User: An aspartate sits beside a tyrosine in a helix of this target, an ASCH domain-containing protein from Alphaproteobacteria. How does a nanobody meet it?

Target sequence: MLPEKALSVRQPWAWAIMFAGKDIENRSWQAVNHGLSVCGEIVLHAAKGMTQQEYEDAADFMASIGVTCPPPYDLWRGAVIGTVEVVDVVRESASPWFFGPRGLVLRNPKPVAPVAVNGALGYFDWQSRRTDQFPEPARWMLPRGRPQPEAPRTHDLFTATERERPT

Starting nanobody: QVQLVEYGGGSVQAGGYLRLSCVASGSNFGLYAMGWYRQAPGKERELVASITFNGITNYADSVKGRFTISRDNAKNTVYLQMNSLKPEDTAVYYCAAQSMASRYKLYWGQGTQVTVSS

Modelled complex:
Amino acid sequence: MLPEKALSVRQPWAWAIMFAGKDIENRSWQAVNHGLSVCGEIVLHAAKGMTQQEYEDAADFMASIGVTCPPPYDLWRGAVIGTVEVVDVVRESASPWFFGPRGLVLRNPKPVAPVAVNGALGYFDWQSRRTDQFPEPARWMLPRGRPQPEAPRTHDLFTATERERPT
Amino acid sequence: QVQLVEYGGGSVQAGGYLRLSCVASGSNFGLYAMGWYRQAPGKERELVASITFNGITNYADSVKGRFTISRDNAKNTVYLQMNSLKPEDTAVYYCAAQSMASRYKLYWGQGTQVTVSS
Repeated sequence: MLPEKALSVRQPWAWAIMFAGKDIENRSWQAVNHGLSVCGEIVLHAAKGMTQQEYEDAADFMASIGVTCPPPYDLWRGAVIGTVEVVDVVRESASPWFFGPRGLVLRNPKPVAPVAVNGALGYFDWQSRRTDQFPEPARWMLPRGRPQPEAPRTHDLFTATERERPT
Repeated sequence: QVQLVEYGGGSVQAGGYLRLSCVASGSNFGLYAMGWYRQAPGKERELVASITFNGITNYADSVKGRFTISRDNAKNTVYLQMNSLKPEDTAVYYCAAQSMASRYKLYWGQGTQVTVSS
């Protein structure tokens, strides 16, 4: 059974938490002061929004530490993508993923089959925010020469099947 | 990242059976949803069956009750048991994989021919 509380993280950072060993989620002092504290196990939500500059900066950083970022069109957005534990909040860290000014310390990422969900600020109750569609890629996200998808794909292997939650 | 090899295709008479297997190379097989597609000459490739990492299955209407998809995560293998085969099932069958990390990317095998004669 998945946790009730979720945290929204922008791509490609959400991908990195689940699949690339990112163990720090950077947040402002204001976010931490308004309740982003130690929370234990949470659902990780990949935010819907991602600008081209955000993607390129993140991908360049990841390349500098030997992590190959997926192309932007292939990242899940507007979706729950896994669980992770928030075990500490720090002002300093030796982790290459720490940029500050505060860091949520993350452990034990566990990917799940994606669930379409609208995000919210802070820790939020995600079950009431489920939707029936994932966002389409923006034009900048598509490979050169590839047209934007016209309709949801009925043949992808996740959206054609009923999903079961892990125990 | 993942490579897929299909086995078990061949020729069979109508009413017969075949079992296809697809072996995946990769340590993260448990993070993939798996599927079988087929493509007959002059037709578009169509999904036949899919199975998530936790065993949730889906089938095309044309094969329900006759085909069964299953997976063995310890052997990095997905299977398609095809019973009560019909000439209309003649096609190249392709194994496909989609990582949990990937919204759209599918990995494909090279395909295996299934021929059902009357």

Expert: All structures and binding effects here are computed, not measured. Numbering runs sequentially along each chain, with no antibody scheme. That aspartate, D74, hydrogen-bonds to the binder's CDR3, which also reaches target F19 and W76. Binder CDR1, CDR3 and framework residues meet the target loop carrying L157 and F158. Each candidate is made from the baseline, the best design so far, and compared with it.

User: How does S50R+N58R+R103D alter recognition?

Expert: Predicted recognition worsens sharply, and no reliable pose emerges. In CDR3, R103 binds target D74, rests against W76 and forms a salt bridge with D156. An aspartate there would probably repel both acidic residues, though the new CDR2 arginines may also contribute.

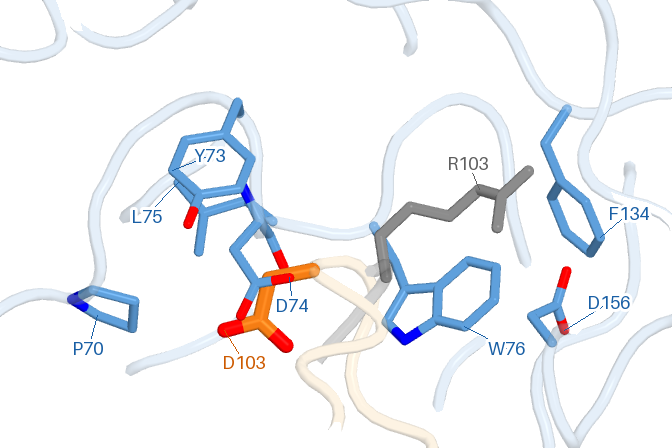
R103D laid onto the earlier pose near D74, W76 and D156, with the old side chain gray, the new one orange and target residues blue. Throughout, dashed lines are the polar contacts of just the one model drawn; a bond that most other predictions lack is treated as absent in the text.

User: Is A33V+M34R+N54D+S99D predicted to bind more strongly?

Expert: No, it appears to bind more weakly. In CDR1, V33 keeps alanine's contact with target F158 but loses L157. The new charged residues find no steady partner, so they may add a cost without any return.

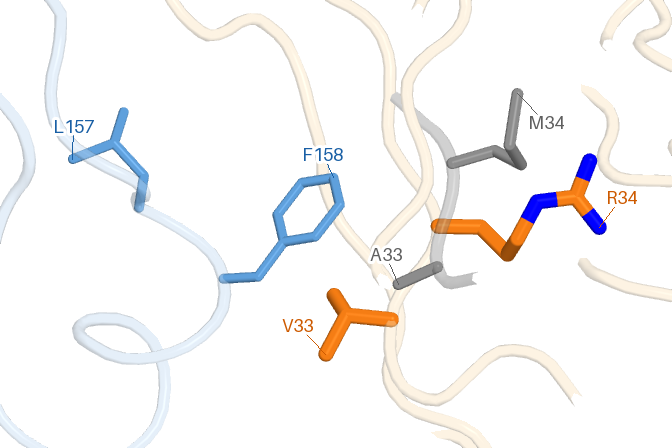
A33V and M34R beside target L157 and F158.

User: What is the net effect of K105H+L106V?

Expert: Essentially none is predicted. H105 keeps the hydrogen bond to target D74, which comes from the backbone and needs no lysine. The shorter V106 lets go of target L157, while framework Y37 gains contact with target H155.

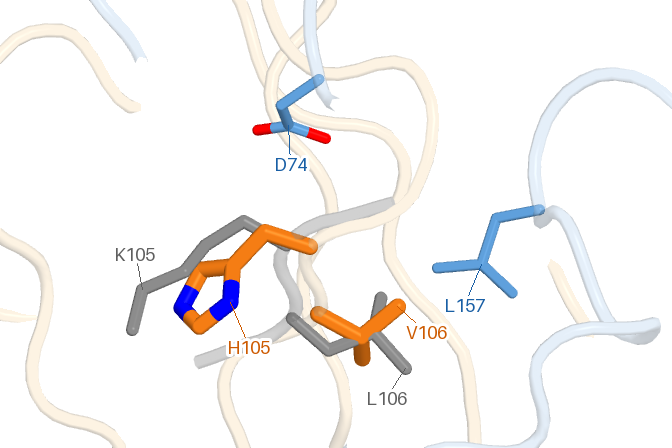
K105H and L106V with target D74 and L157.

User: What does N54L+S102N+R103G do to recognition?

Expert: It worsens greatly in the prediction, leaving the pose uncertain. S102 and R103 both hydrogen-bond to target D74 in the baseline. Glycine removes the side chain lying against W76 and may loosen CDR3, but its share cannot be separated from the others.

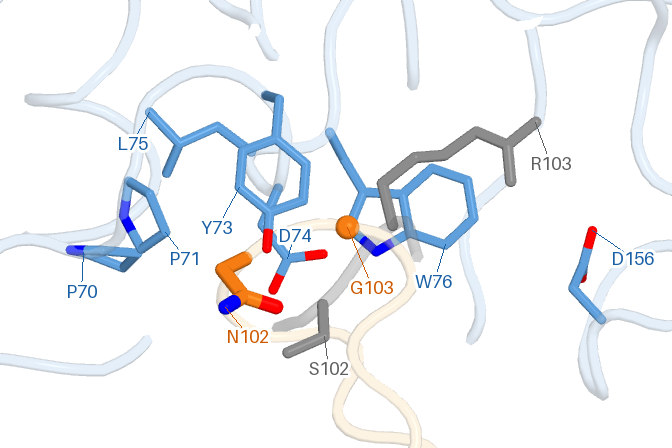
R103G and S102N laid onto the earlier pose near target D74, W76 and D156.

User: Is Q98R+M100V+L106V expected to bind more strongly?

Expert: Yes, it appears stronger and becomes the baseline. V100 trades methionine's contacts with target P111, V112 and F158 for F19, keeping its backbone bond to W76. R98 stays against F158 but loses glutamine's bond to the L157 backbone, and V106 meets target T154. Binder L31 and F53 gain target F19 and V112, respectively. Better nonpolar fit may outweigh the losses, which include R103's salt bridge.

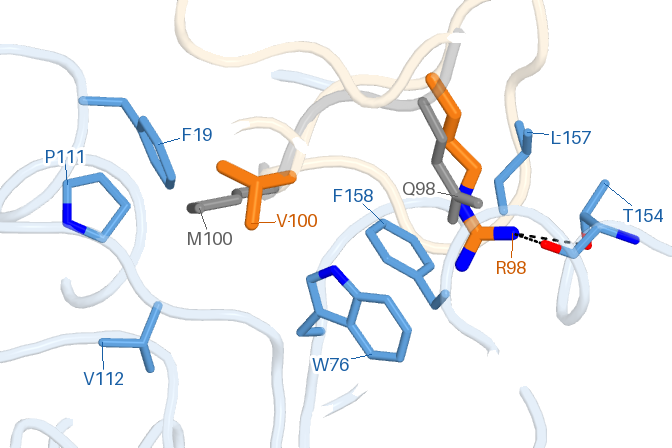
M100V and Q98R among target F19, W76, P111 and F158.

User: What is the net effect of N28T+R98Q+V100M?

Expert: A net loss in predicted binding. Q98 recovers its bond to target L157, but M100 leaves F19 for P111 and V112. Position 28 has no steady contact either way, so this reversal suggests that R98, V100 or both drive the previous gain.

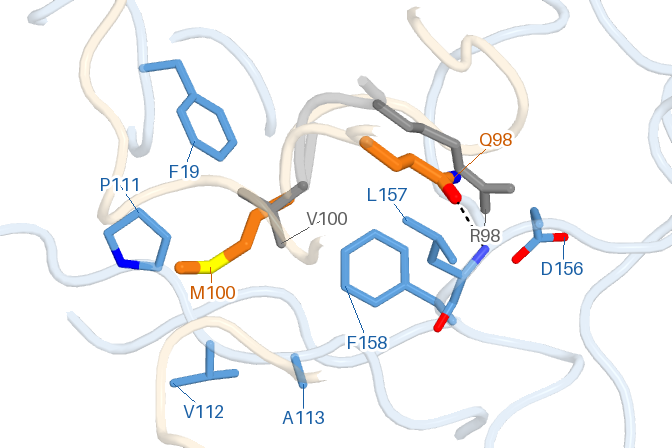
V100M and R98Q near target F19, P111, L157 and F158.

User: How does N58W+R98W change recognition?

Expert: Predicted recognition is far poorer, with no dependable pose. R98 lies against target F158, while N58 in CDR2 only grazes D156. Rigid tryptophan rings may be too bulky at either position.

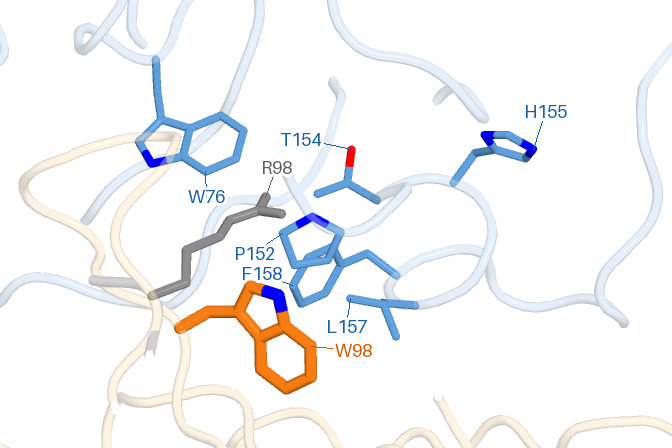
R98W near target W76, H155, L157 and F158.

User: Is A33S+K105T predicted to bind more strongly?

Expert: Yes, it appears stronger, and both mutations carry forward. S33 exchanges alanine's contact with target F158 for L157, hydrogen-bonding to its backbone. T105 keeps the backbone bond to target D74 and adds one from its side chain. Both small hydroxyl residues find partners, so either could explain the gain.

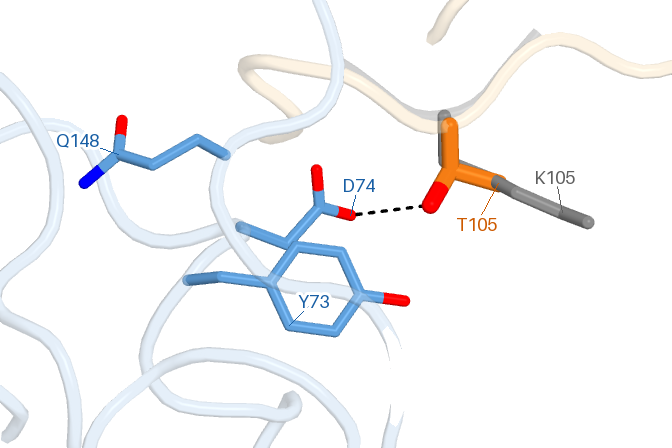
K105T beside target Y73, D74 and Q148.

User: What is the net effect of G30S+N54E+G55D+R98K?

Expert: A predicted net gain, making this the baseline. K98 keeps target F158 but drops H155, E54 only brushes target A113, and S30 and D55 have no steady partners. S33 even loses its bond to L157. The contacts do not explain this improvement.

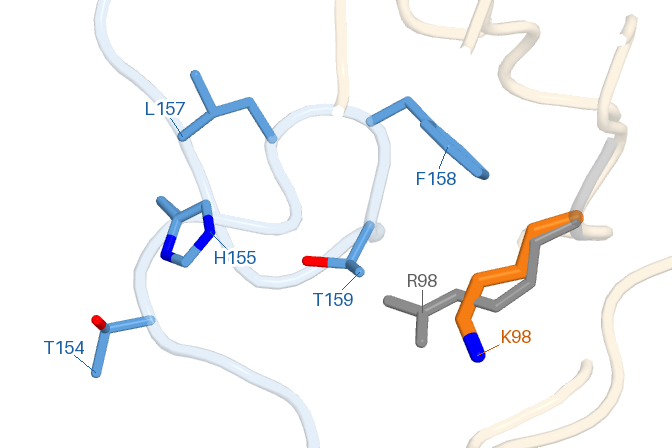
R98K near target H155, L157 and F158.

User: How does I56L+N58V+K98Y+R103L affect recognition?

Expert: It is predicted to worsen severely, and the pose cannot be trusted. Baseline R103 lies against target D74, W76 and F134 and bonds to the P135 backbone. Leucine lacks arginine's reach and polar tip, though a ring at 98 or the CDR2 changes could also be responsible.

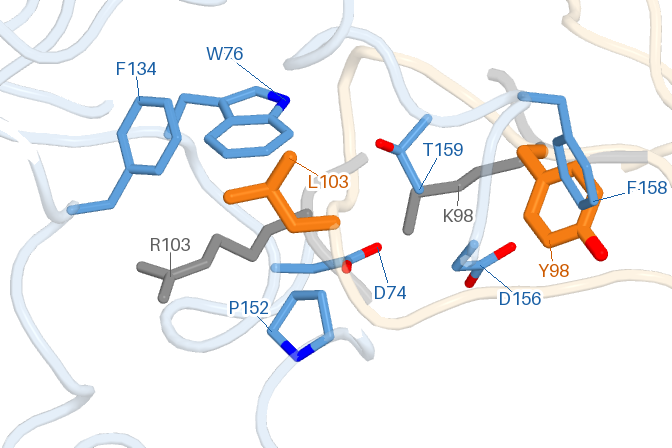
R103L and K98Y laid onto the earlier pose near target D74, W76, F134 and F158.

User: Is E54V+I56Y+K98Y expected to bind more strongly?

Expert: No, it appears far weaker, with no convincing pose. In the baseline, I56 touches target R165 and K98 touches F158. R103 is intact here, which adds to the suspicion that position 98 suits a flexible chain better than a ring, although I56Y could also crowd the interface.

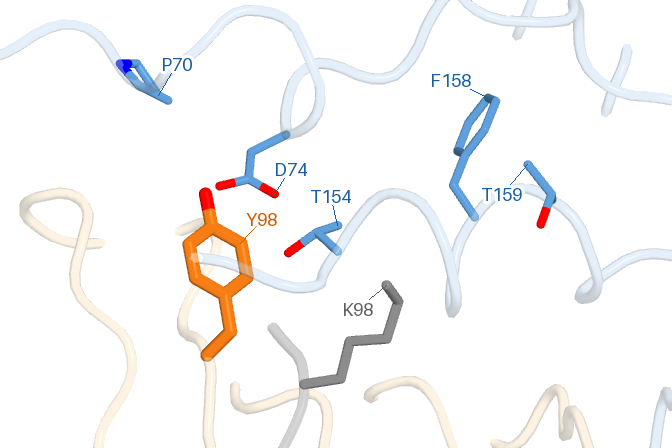
K98Y near target T154, F158 and T159.

User: What is the net effect of L31F+S50Y+I56L+S102V?

Expert: No clear change is predicted, so the baseline stays. F31 keeps leucine's contacts with target F19 and P111, and Y50 fills out against L157, F158 and T161. However, L56 loses target R165, and V102 swaps serine's hydrogen bond to D74 for contact with P70 and D74 and a backbone bond to W76. Gains and losses may cancel.

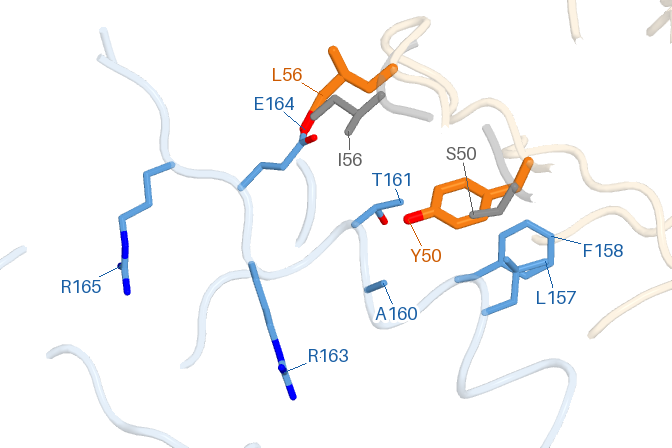
S50Y and I56L near target L157, F158, T161 and R165.

User: How does D55Y+T57F+A101L+Y104I alter recognition?

Expert: Predicted recognition worsens. L101 reaches beyond target F19 to W15, M18 and P111, but binder V100 loses F19. I104 keeps the backbone bond to target D74 while giving up tyrosine's contacts with Y73, P137 and P149, a plausible cost since prolines stack well against aromatic rings. The new CDR2 rings only skim the target.

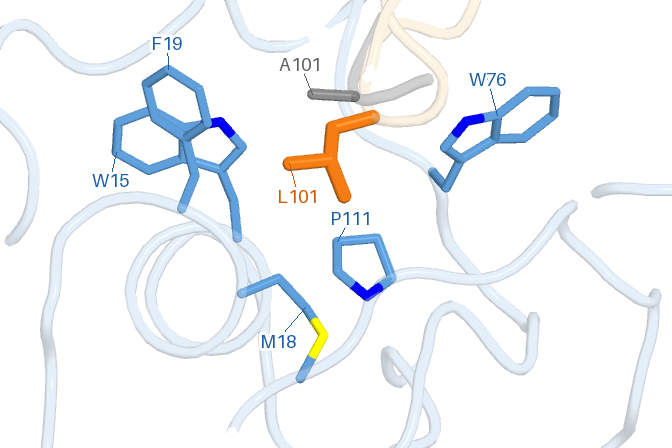
A101L among target W15, M18, F19 and P111.

User: Is S33F+T52I+A101K+S102K predicted to bind more strongly?

Expert: No, it appears much weaker, and the pose moves. F33 adds target P114 and I52 settles against L157, but K102 loses serine's hydrogen bond to D74, and binder L31 loses target F19. K101 puts a charged residue beside that aromatic ring, probably a poor match.

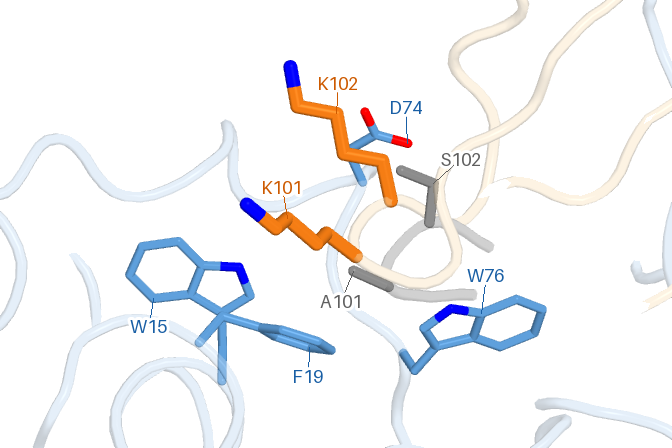
A101K and S102K near target W15, F19, D74 and W76.

User: What is the net effect of S50Y+A101R+Y104W?

Expert: A large predicted loss. W104 keeps tyrosine's contacts, adds target E150 and A151, and bonds to the Y73 backbone, yet binder R103 loses its bond to target P135. Y50 again meets L157, as in an earlier neutral candidate, so suspicion falls more on the bulk of W104 or on R101's charge beside target F19.

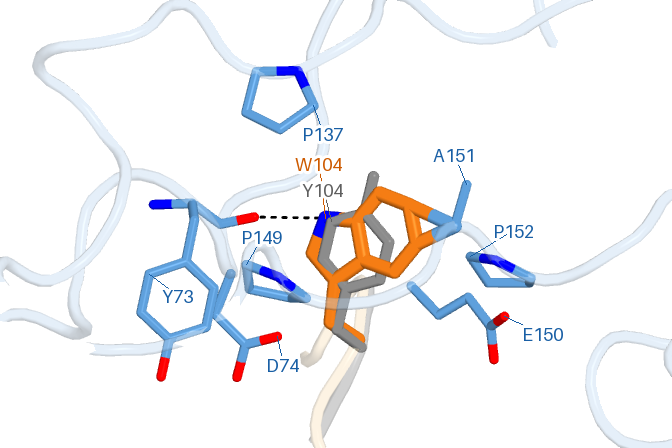
Y104W among target Y73, D74, P137 and P149.

User: What does A96L+A101M do to recognition?

Expert: It worsens in the prediction. L96 gains firm contact with target L157 and F158, while M101 meets only F19, as alanine does. The binder shifts, bringing framework Y37 and L47 into new contacts with the target's L157 loop. Extra bulk in CDR3 may push it from a better position.

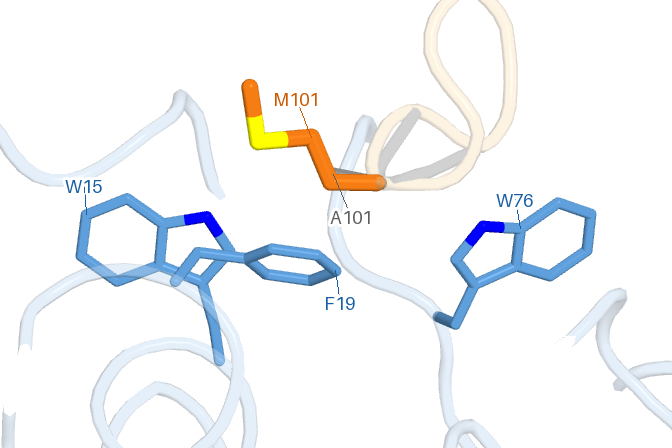
A101M beside target W15, F19 and W76.

User: Is S50Y+D55P+V100S+R103L expected to bind more strongly?

Expert: No, it appears far weaker, with a displaced pose. S100 keeps the backbone bond to target W76 but loses F19. L103 retains the backbone bonds to D74 and picks up P152, yet loses F134 and P135. Y50 touches F158, and P55 has no steady partner. Backbone bonds alone seem insufficient here.

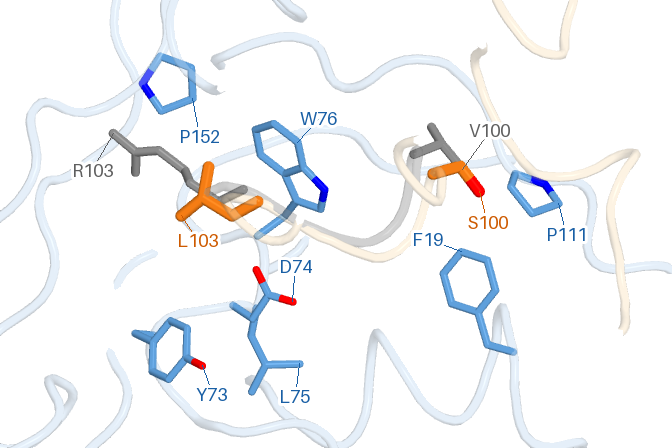
R103L and V100S near target F19, D74, W76 and P152.

User: What is the net effect of S33A+T52S+E54N+V106T?

Expert: A net loss in predicted binding. A33 touches target F158 just as serine does, while S52, N54 and T106 give up only glancing contacts with L157, F158 or A113. These small differences do not clearly account for the drop.

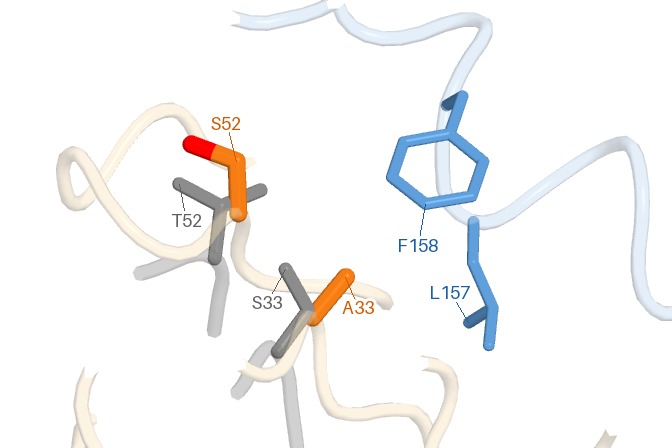
S33A and T52S beside target L157 and F158.

User: Which design comes out best?

Expert: The one carrying G30S+A33S+N54E+G55D+Q98K+M100V+K105T+L106V. It is predicted to bind far better than the start, with a confidently modelled interface.

Its sequence: QVQLVEYGGGSVQAGGYLRLSCVASGSNFSLYSMGWYRQAPGKERELVASITFEDITNYADSVKGRFTISRDNAKNTVYLQMNSLKPEDTAVYYCAAKSVASRYTVYWGQGTQVTVSS

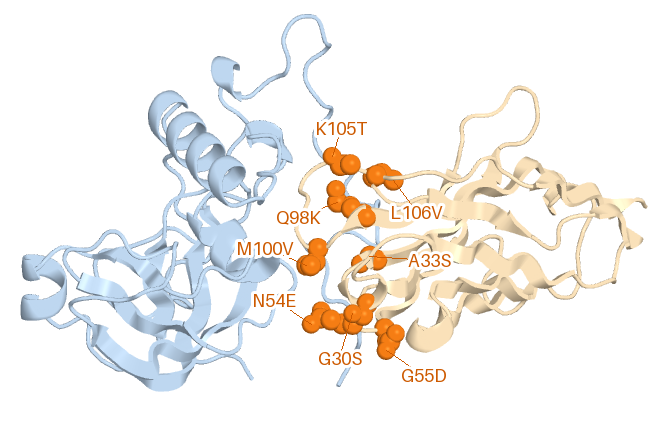
The final complex, with the target pale blue, the binder pale orange and side chains that differ from the start as orange spheres.

User: What does this target want from a binder?

Expert: The predictions favor a CDR3 that surrounds target D74 with hydrogen bonds, from the backbone of binder residues 103 to 105 and the hydroxyls of S102 and T105, although valine at 102 is tolerated in one combination. They favor arginine at 103, lying along target W76 and F134, and tyrosine at 104, against Y73, P137 and P149.

At target F19, they favor modest nonpolar side chains: binder L31, V100 and A101. Target F158 pairs with a flexible lysine or arginine at 98 and a small serine at 33. Around the edge, binder L47 meets target L157, F53 meets V112 and A113, and I56 meets R165.

The predictions argue against replacing R103 or Y104, placing a ring at 98, or enlarging or charging position 101. Each pattern comes from combined mutations, so individual blame remains an inference. Added contacts alone do not ensure better predicted binding, especially when bulk moves the binder.